The starting design is a 121-residue nanobody that sits against a mostly helical patch of a PTS EIIB type-4 domain-containing protein from Bacillota. Every structure and binding effect here is computed, not measured.

Target sequence: MGIIVCRVDDRLIHGQVATSWIRGNNIEVVVVVDDRIAKDATQLSILKVAAPAEVKVYAQSVEKFTEKYKMGILDKYRTMLVFENVYAPLALVENGIPIKTLNLGGMRFKDGRKQITKALSVSEEEERAIHKLHELGVDLEHRQVMADNKVDVMTLL

Starting nanobody, numbered sequentially along its chain: QVQLVESGGGLVQAGGSLRLSCAASGFTFSDYAMWWYRQAPGKEREWVAAINSGGSITWYADSVKGRFTISRDNAKNTVYLQMNSLKPEDTAVYYCNVLVFLPRGGSEDYWGQGTQVTVSA

In silico complex, binder last:
């Protein structure tokens, strides 16, 4: 079992997009890995309501997730990791977590970001983190839902 | 103020060895992964090697695997690149690099000024 999907989405878990990834991969557990969100009980409650009822949702810091992963807790479950940003997945890879593919699903335009596709915008700092992920062997893809054709993010930068 | 200072570059014959050092200050060195990059004349900067914060995990570009070894000494705030079996195509300015994560989100990328490595045929 283990980590099946890794996705960056700055809306985290929302509607049809979440259902595509979760049900399309028979996901049993979703973990939002984020040091801020791990301390936010209100946001966790919102995330639990946003996910399909059959799916368990947790929020964990980078450090705590790394500890639990190395203890083998996720070995029994089909797990999706969700990130609000590209920095948390970089930190996990640096901790030795085997992220083979990272889906950059949604990073909305805002001041400081350059729009690359309709759903993908990155700042200079985010672009540097994306390059470092690629250097460490992570395949970076862009698509919003699982049925879309994937695009290699590195060709878009 | 984050500061990275490379040293140990020089002129060496093909087949020879050099050890580069990068002294770091202005951040908690032991919390961060460190990178080496290089830039040959007329080429874009390319990644060479990386090491995680504790030193237990290392990564290498295919072009240097088996010849280069990255290491770190967290007590000395220093990262090293041992370069063996050097080839003329290794001729470049070598840079160390760190991506520092901010407590409120975001990051800042810092570079040293580089050290020249020249490998003669």
């Amino acid at each position: 079992m283990g980590i099946i999907v890794c996705r960056v989405d700055d809306r985290l878990i929302h509607g049809q997009v979440a259902t595509s990834w979760i049900r399309g991969n028979n996901i049993e557990v979703v973990v939002v890995v984020d040091d801020r969100i791990a301390k936010d009980a209100t946001q966790l409650s919102i995330l639990k309501v946003a996910a399909p009822a059959e799916v368990k949702v947790y929020a964990q810091s980078v450090e705590k997730f790394t500890e639990k992963y190395k203890m083998g807790i996720l070995d029994k479950y089909r797990t999706m990791l969700v990130f609000e940003n590209v920095y948390a997945p970089l930190a996990l890879v640096e901790n030795g977590i085997p992220i083979k593919t990272l889906n950059l699903g949604g990073m909305r335009f805002k001041d400081g970001r350059k729009q690359i596709t309709k759903a993908l915008s990155v700042s200079e700092e985010e672009e540097r983190a994306i390059h470092k992920l690629h250097e460490l062997g992570v395949d970076l893809e862009h698509r919003q839902v699982m049925a879309d054709n994937k695009v290699d993010v590195m060709t878009l930068l | 103020q984050v500061q990275l200072v490379e040293s140990g570059g020089g002129l060496v014959q093909a087949g020879g060895s050099l050890r580069l050092s990068c002294a770091a200050s202005g951040f908690t060195f032991s919390d961060y992964a460190m990178w080496w990059y290089r830039q040959a004349p007329g080429k874009e900067r390319e990644w060479v090697a990386a090491i995680n914060s504790g030193g237990s995990i290392t990564w290498y570009a295919d072009s240097v695997k088996g010849r280069f070894t990255i290491s770190r000494d967290n007590a000395k705030n220093t990262v090293y690149l041992q370069m063996n079996s050097l080839k003329p195509e290794d001729t470049a300015v070598y840079y160390c690099n760190v991506l520092v994560f901010l407590p409120r989100g975001g990051s800042e990328d810092y570079w040293g000024q580089g050290t020249q490595v020249t490998v003669s045929a």

The binder's Trp35, Trp47 and Trp59 rest against the target's Glu94, Lys132, Glu135 and Leu136. Binder Tyr37 and Asn97 hydrogen-bond to that lysine, while CDR3, the third binding loop, reaches the target's Tyr87 and Arg128. Each step changes the incumbent, the best design so far.

## Positions 35 and 97

Binder Trp35 lies against target Lys132 and Leu136, and Asn97 hydrogen-bonds to the lysine. Could changing tryptophan 35 to threonine and asparagine 97 to glutamate cost the binder some grip?

Yes, the predicted grip loosens sharply, and no reliable pose emerges. Threonine probably cannot replace the broad ring, though either change could be responsible.

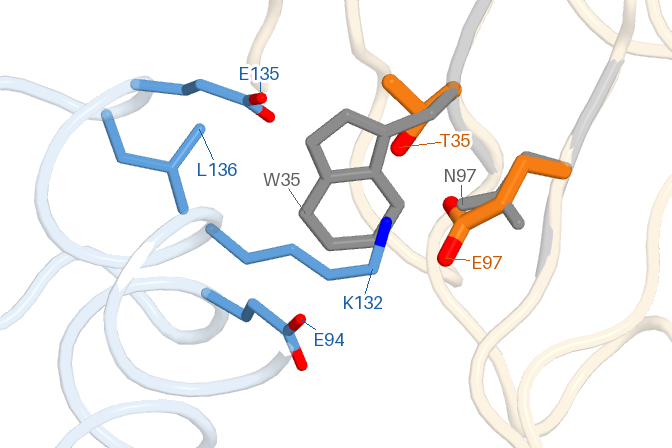
Threonine 35 and glutamate 97 overlaid on the incumbent's pose, with old side chains gray, new ones orange, and target Glu94, Lys132, Glu135 and Leu136 blue. Dashes in these pictures mark polar contacts in a single prediction; the description keeps to bonds found in a majority of the models.

## Positions 33 and 99

Binder Ala33 touches target Glu94, while Leu99 meets the target's Ala129 and Lys132. Is binding preserved, improved or reduced after changing alanine 33 to valine and leucine 99 to phenylalanine?

Predicted binding is greatly reduced, with no dependable pose. Both changes add bulk, which may crowd the helices.

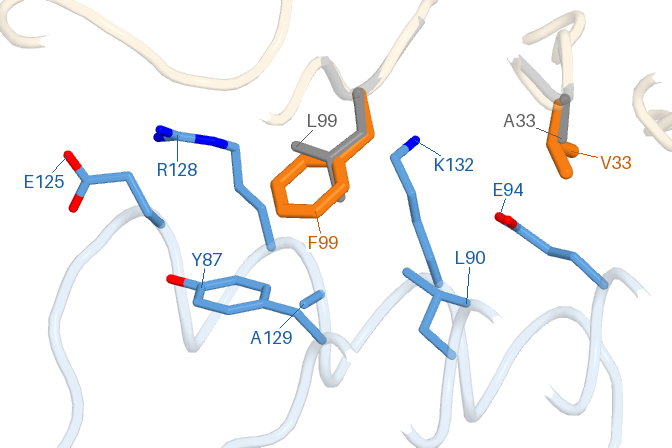
Valine 33 and phenylalanine 99 overlaid near target Glu94, Ala129 and Lys132.

## Position 107

Binder Ser107 leans on target Tyr87. Compared with the incumbent, does changing serine 107 to aspartate improve binding?

No, computed binding declines steeply and the pose becomes uncertain. A larger, negative side chain may be unwelcome near the target's Glu125.

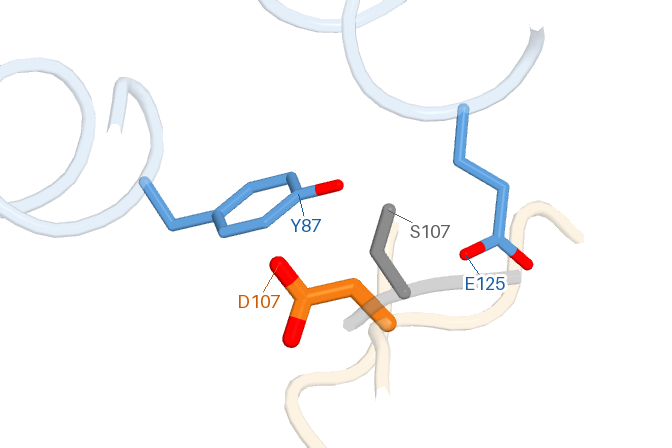
Serine 107 to aspartate, beside target Tyr87 and Glu125.

## Positions 52 and 99

Binder Asn52 grazes target Glu94, and Leu99 rests on the target's Ala129 and Lys132. Does changing asparagine 52 to glutamine and leucine 99 to phenylalanine cost us anything?

Yes, much of the predicted binding goes, along with any clear pose. Phenylalanine 99 is a suspect again, but has not been tested alone.

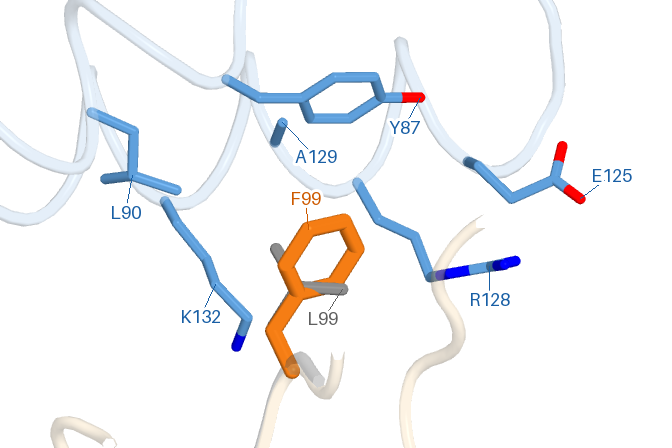
Leucine 99 to phenylalanine, overlaid near target Tyr87, Ala129 and Lys132.

## Positions 35 and 59

The binder's Trp35 and Trp59 share target Leu136 and touch target Lys132 and Glu94, respectively. Is binding diminished by changing tryptophan 35 to glutamine and tryptophan 59 to phenylalanine?

Yes, modelled binding is heavily diminished, leaving no trustworthy pose. The smaller side chains plausibly bury less of that hydrophobic leucine.

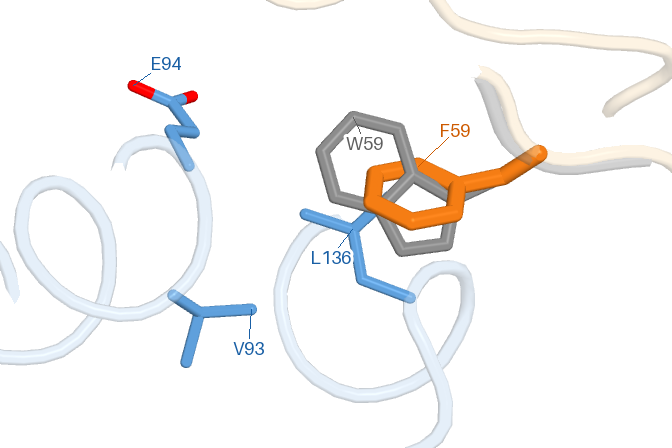
Tryptophan 59 to phenylalanine, overlaid near target Val93, Glu94 and Leu136.

## Position 33

Binder Ala33, with just a methyl side chain, sits against target Glu94. Could changing alanine 33 to histidine weaken the grip?

Yes, the expected grip is far looser and the placement unclear. Together with the earlier valine pair, this suggests there is little room here.

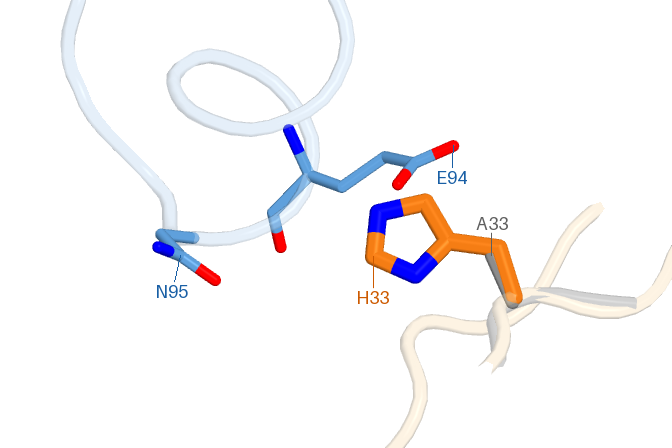
Alanine 33 to histidine, overlaid near target Glu94 and Asn95.

## Positions 57 and 107

Binder Ile57 brushes target Glu94, Asn95 and Gly96, while Ser107 contacts target Tyr87. Does binding hold, rise or fall on changing isoleucine 57 to valine and serine 107 to alanine?

It falls a long way in the prediction. Without a credible pose, contacts cannot explain why such small trims cost so much.

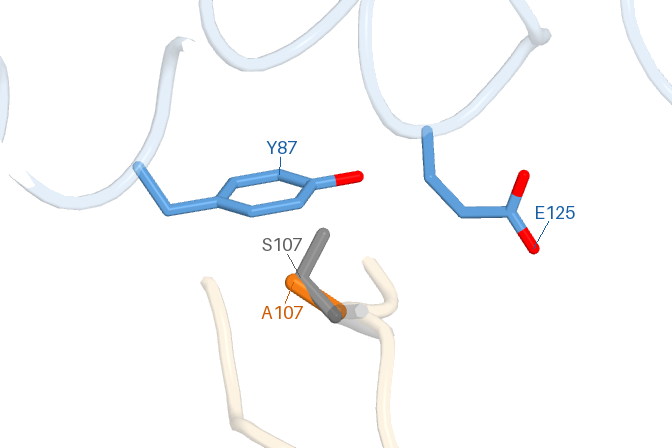
Serine 107 to alanine, overlaid near target Tyr87 and Glu125.

## Position 101

Binder Phe101 presses against target Tyr87. Does changing phenylalanine 101 to tyrosine improve on the incumbent?

Yes, predicted binding improves greatly, making this the new incumbent. Tyr101 keeps that contact, reaches target Leu90 and Ala91, and hydrogen-bonds to target Glu94. The added hydroxyl probably anchors the ring against the helix.

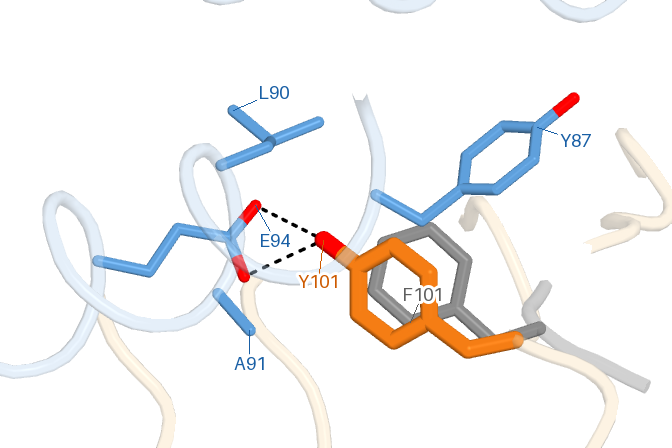
Phenylalanine 101 to tyrosine, among target Tyr87, Leu90, Ala91 and Glu94.

## Positions 53 and 56

Neither Ser53 nor Ser56, in the binder's CDR2, touches the target steadily. Is there a cost to changing serine 53 to alanine and serine 56 to aspartate?

No, the design gains predicted binding, and both changes carry forward. Neither new residue makes a lasting contact, so the contacts leave this gain unexplained.

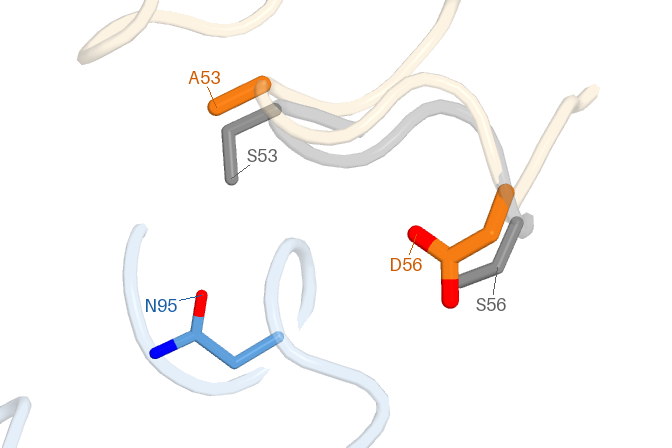
Serine 53 to alanine and serine 56 to aspartate, with target Asn95.

## Positions 99 and 106

Binder Leu99 now spans target Tyr87, Ala129 and Lys132, and Gly106 skims that tyrosine. Is binding diminished by changing leucine 99 to valine and glycine 106 to serine?

Yes, computed binding is much diminished. Ser106 still skims the tyrosine, but Val99 reaches only the lysine, and binder Tyr37 stops packing against target Glu135. Valine may be too short, though the serine could share the blame.

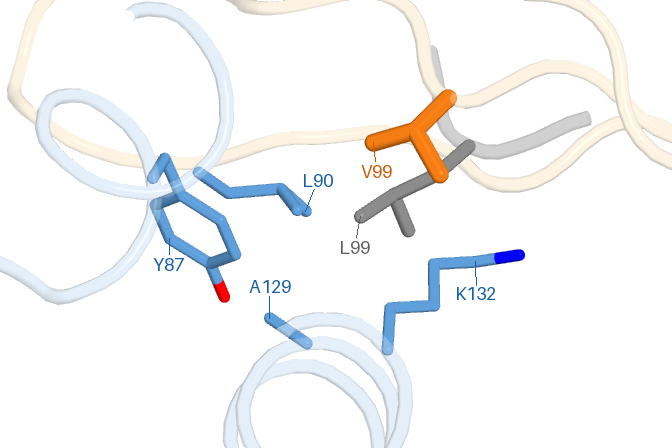
Leucine 99 to valine, with target Tyr87, Leu90, Ala129 and Lys132.

## Positions 107 and 108

Binder Ser107 now hydrogen-bonds to target Tyr87, and binder Glu108 lies near target Glu125. Could changing serine 107 to glycine and glutamate 108 to arginine cost some grip?

No, the predicted grip tightens, and both changes join the incumbent. Gly107 only brushes those two target residues and Arg108 has no steady partner, but binder Asp109 gains a salt bridge to target Lys132. Less repulsion between glutamates and a more pliable loop may both help.

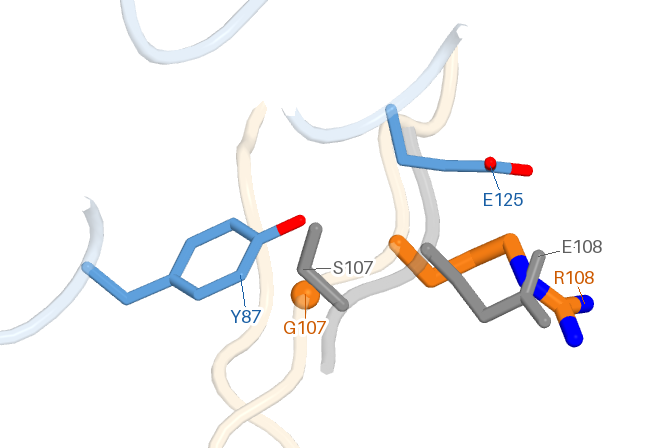
Serine 107 to glycine and glutamate 108 to arginine, with target Tyr87 and Glu125.

## Positions 97 and 106

Binder Asn97 hydrogen-bonds to target Lys132, and Gly106 grazes target Tyr87. Is binding preserved, improved or reduced after changing asparagine 97 to methionine and glycine 106 to histidine?

Modelled binding is roughly preserved, and the incumbent stays. Met97 packs against the lysine, perhaps offsetting the hydrogen bonds lost from binder Asn97 and Tyr37. His106 makes only glancing contacts.

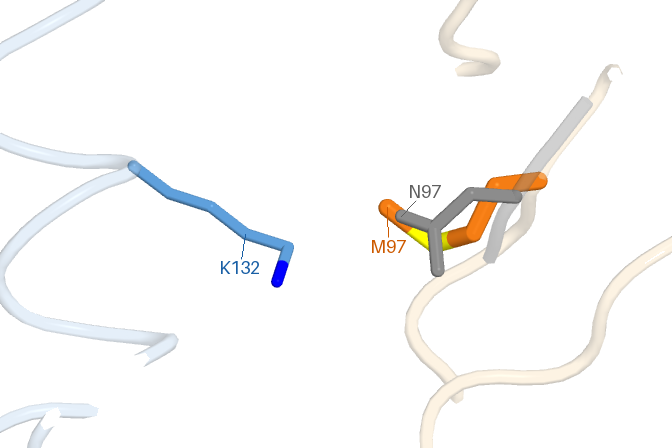
Asparagine 97 to methionine, beside target Lys132.

## Positions 57 and 105

Binder Ile57 lightly touches target Glu94 through Gly96, and Gly105 skims target Asn85 and Tyr87. Does changing isoleucine 57 to valine and glycine 105 to alanine improve on the incumbent?

No, predicted binding declines sharply. Both positions lose their faint contacts, which hardly explains so large a drop. Valine 57 has now featured in two losses, though never alone.

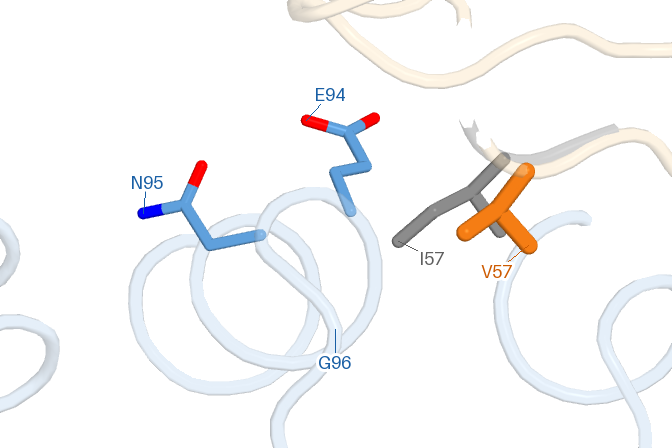
Isoleucine 57 to valine, with target Glu94, Asn95 and Gly96.

## Positions 52 and 109

Binder Asn52 just reaches target Glu94, while Asp109 forms salt bridges with target Arg128 and Lys132. Do we lose anything by changing asparagine 52 to leucine and aspartate 109 to glutamate?

Yes, a great deal of computed binding. The nanobody adopts another pose, with Leu52 against target Arg11, Leu12 and Glu84, and Glu109 paired with target Arg36 and Lys39. The longer acid, the greasy leucine or both may fit the original site poorly.

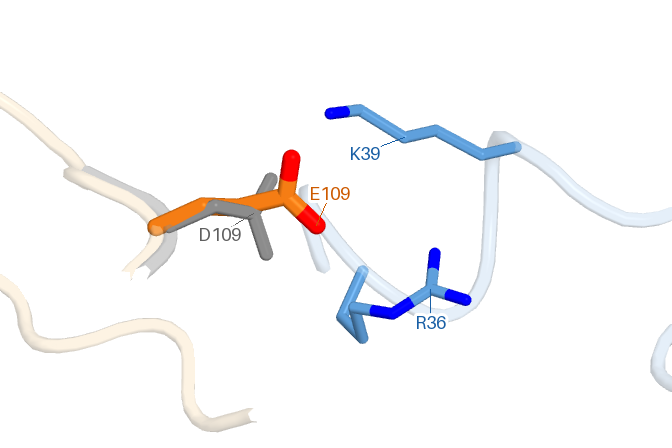
Aspartate 109 to glutamate near target Arg36 and Lys39, with the incumbent laid onto the variant's pose.

## Position 107 revisited

Binder Gly107 lightly contacts target Tyr87 and Glu125. Is binding diminished by returning glycine 107 to serine?

Yes, predicted binding is diminished. Serine settles against the tyrosine again, but binder Asp109 loses its salt bridge to target Lys132. Since binder Arg108 stays in place, this isolates a benefit from glycine, perhaps through the backbone shapes it allows.

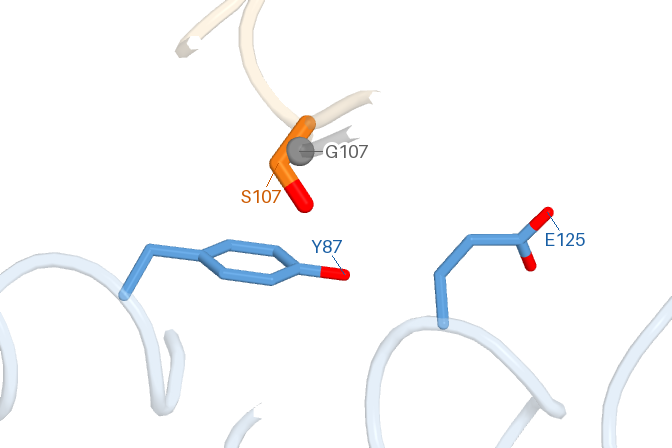
Glycine 107 to serine, beside target Tyr87 and Glu125.

## What this target wants

The best design overall is: QVQLVESGGGLVQAGGSLRLSCAASGFTFSDYAMWWYRQAPGKEREWVAAINAGGDITWYADSVKGRFTISRDNAKNTVYLQMNSLKPEDTAVYYCNVLVYLPRGGGRDYWGQGTQVTVSA

It carries Ala53, Asp56, Tyr101, Gly107 and Arg108, and is predicted to bind far better than the start, with a confidently modelled interface.

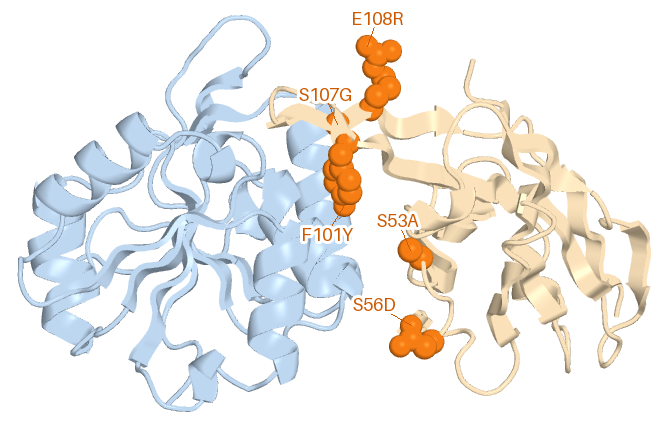
The final complex, with the target pale blue, the binder pale orange and changed side chains as orange spheres.

The predictions favor a binder with tyrosine at 101, packing against target Tyr87 and Ala91 while hydrogen-bonding to target Glu94. They favor keeping tryptophans at 35 and 59 over target Leu136, and aspartate at 109 to pair with target Arg128 and Lys132. Binder Tyr37 and Trp47, never varied, hold target Glu135.

Size seems to matter too: the preferred binder residues are alanine at 33, leucine at 99 and glycine at 107, while 97 appears to accept asparagine or methionine. The clearest changes to avoid are histidine at 33 and aspartate at 107. Shrinking Trp35, Trp59 or Ile57, resizing Leu99 and lengthening Asp109 also look unfavorable, though that evidence comes only from paired changes.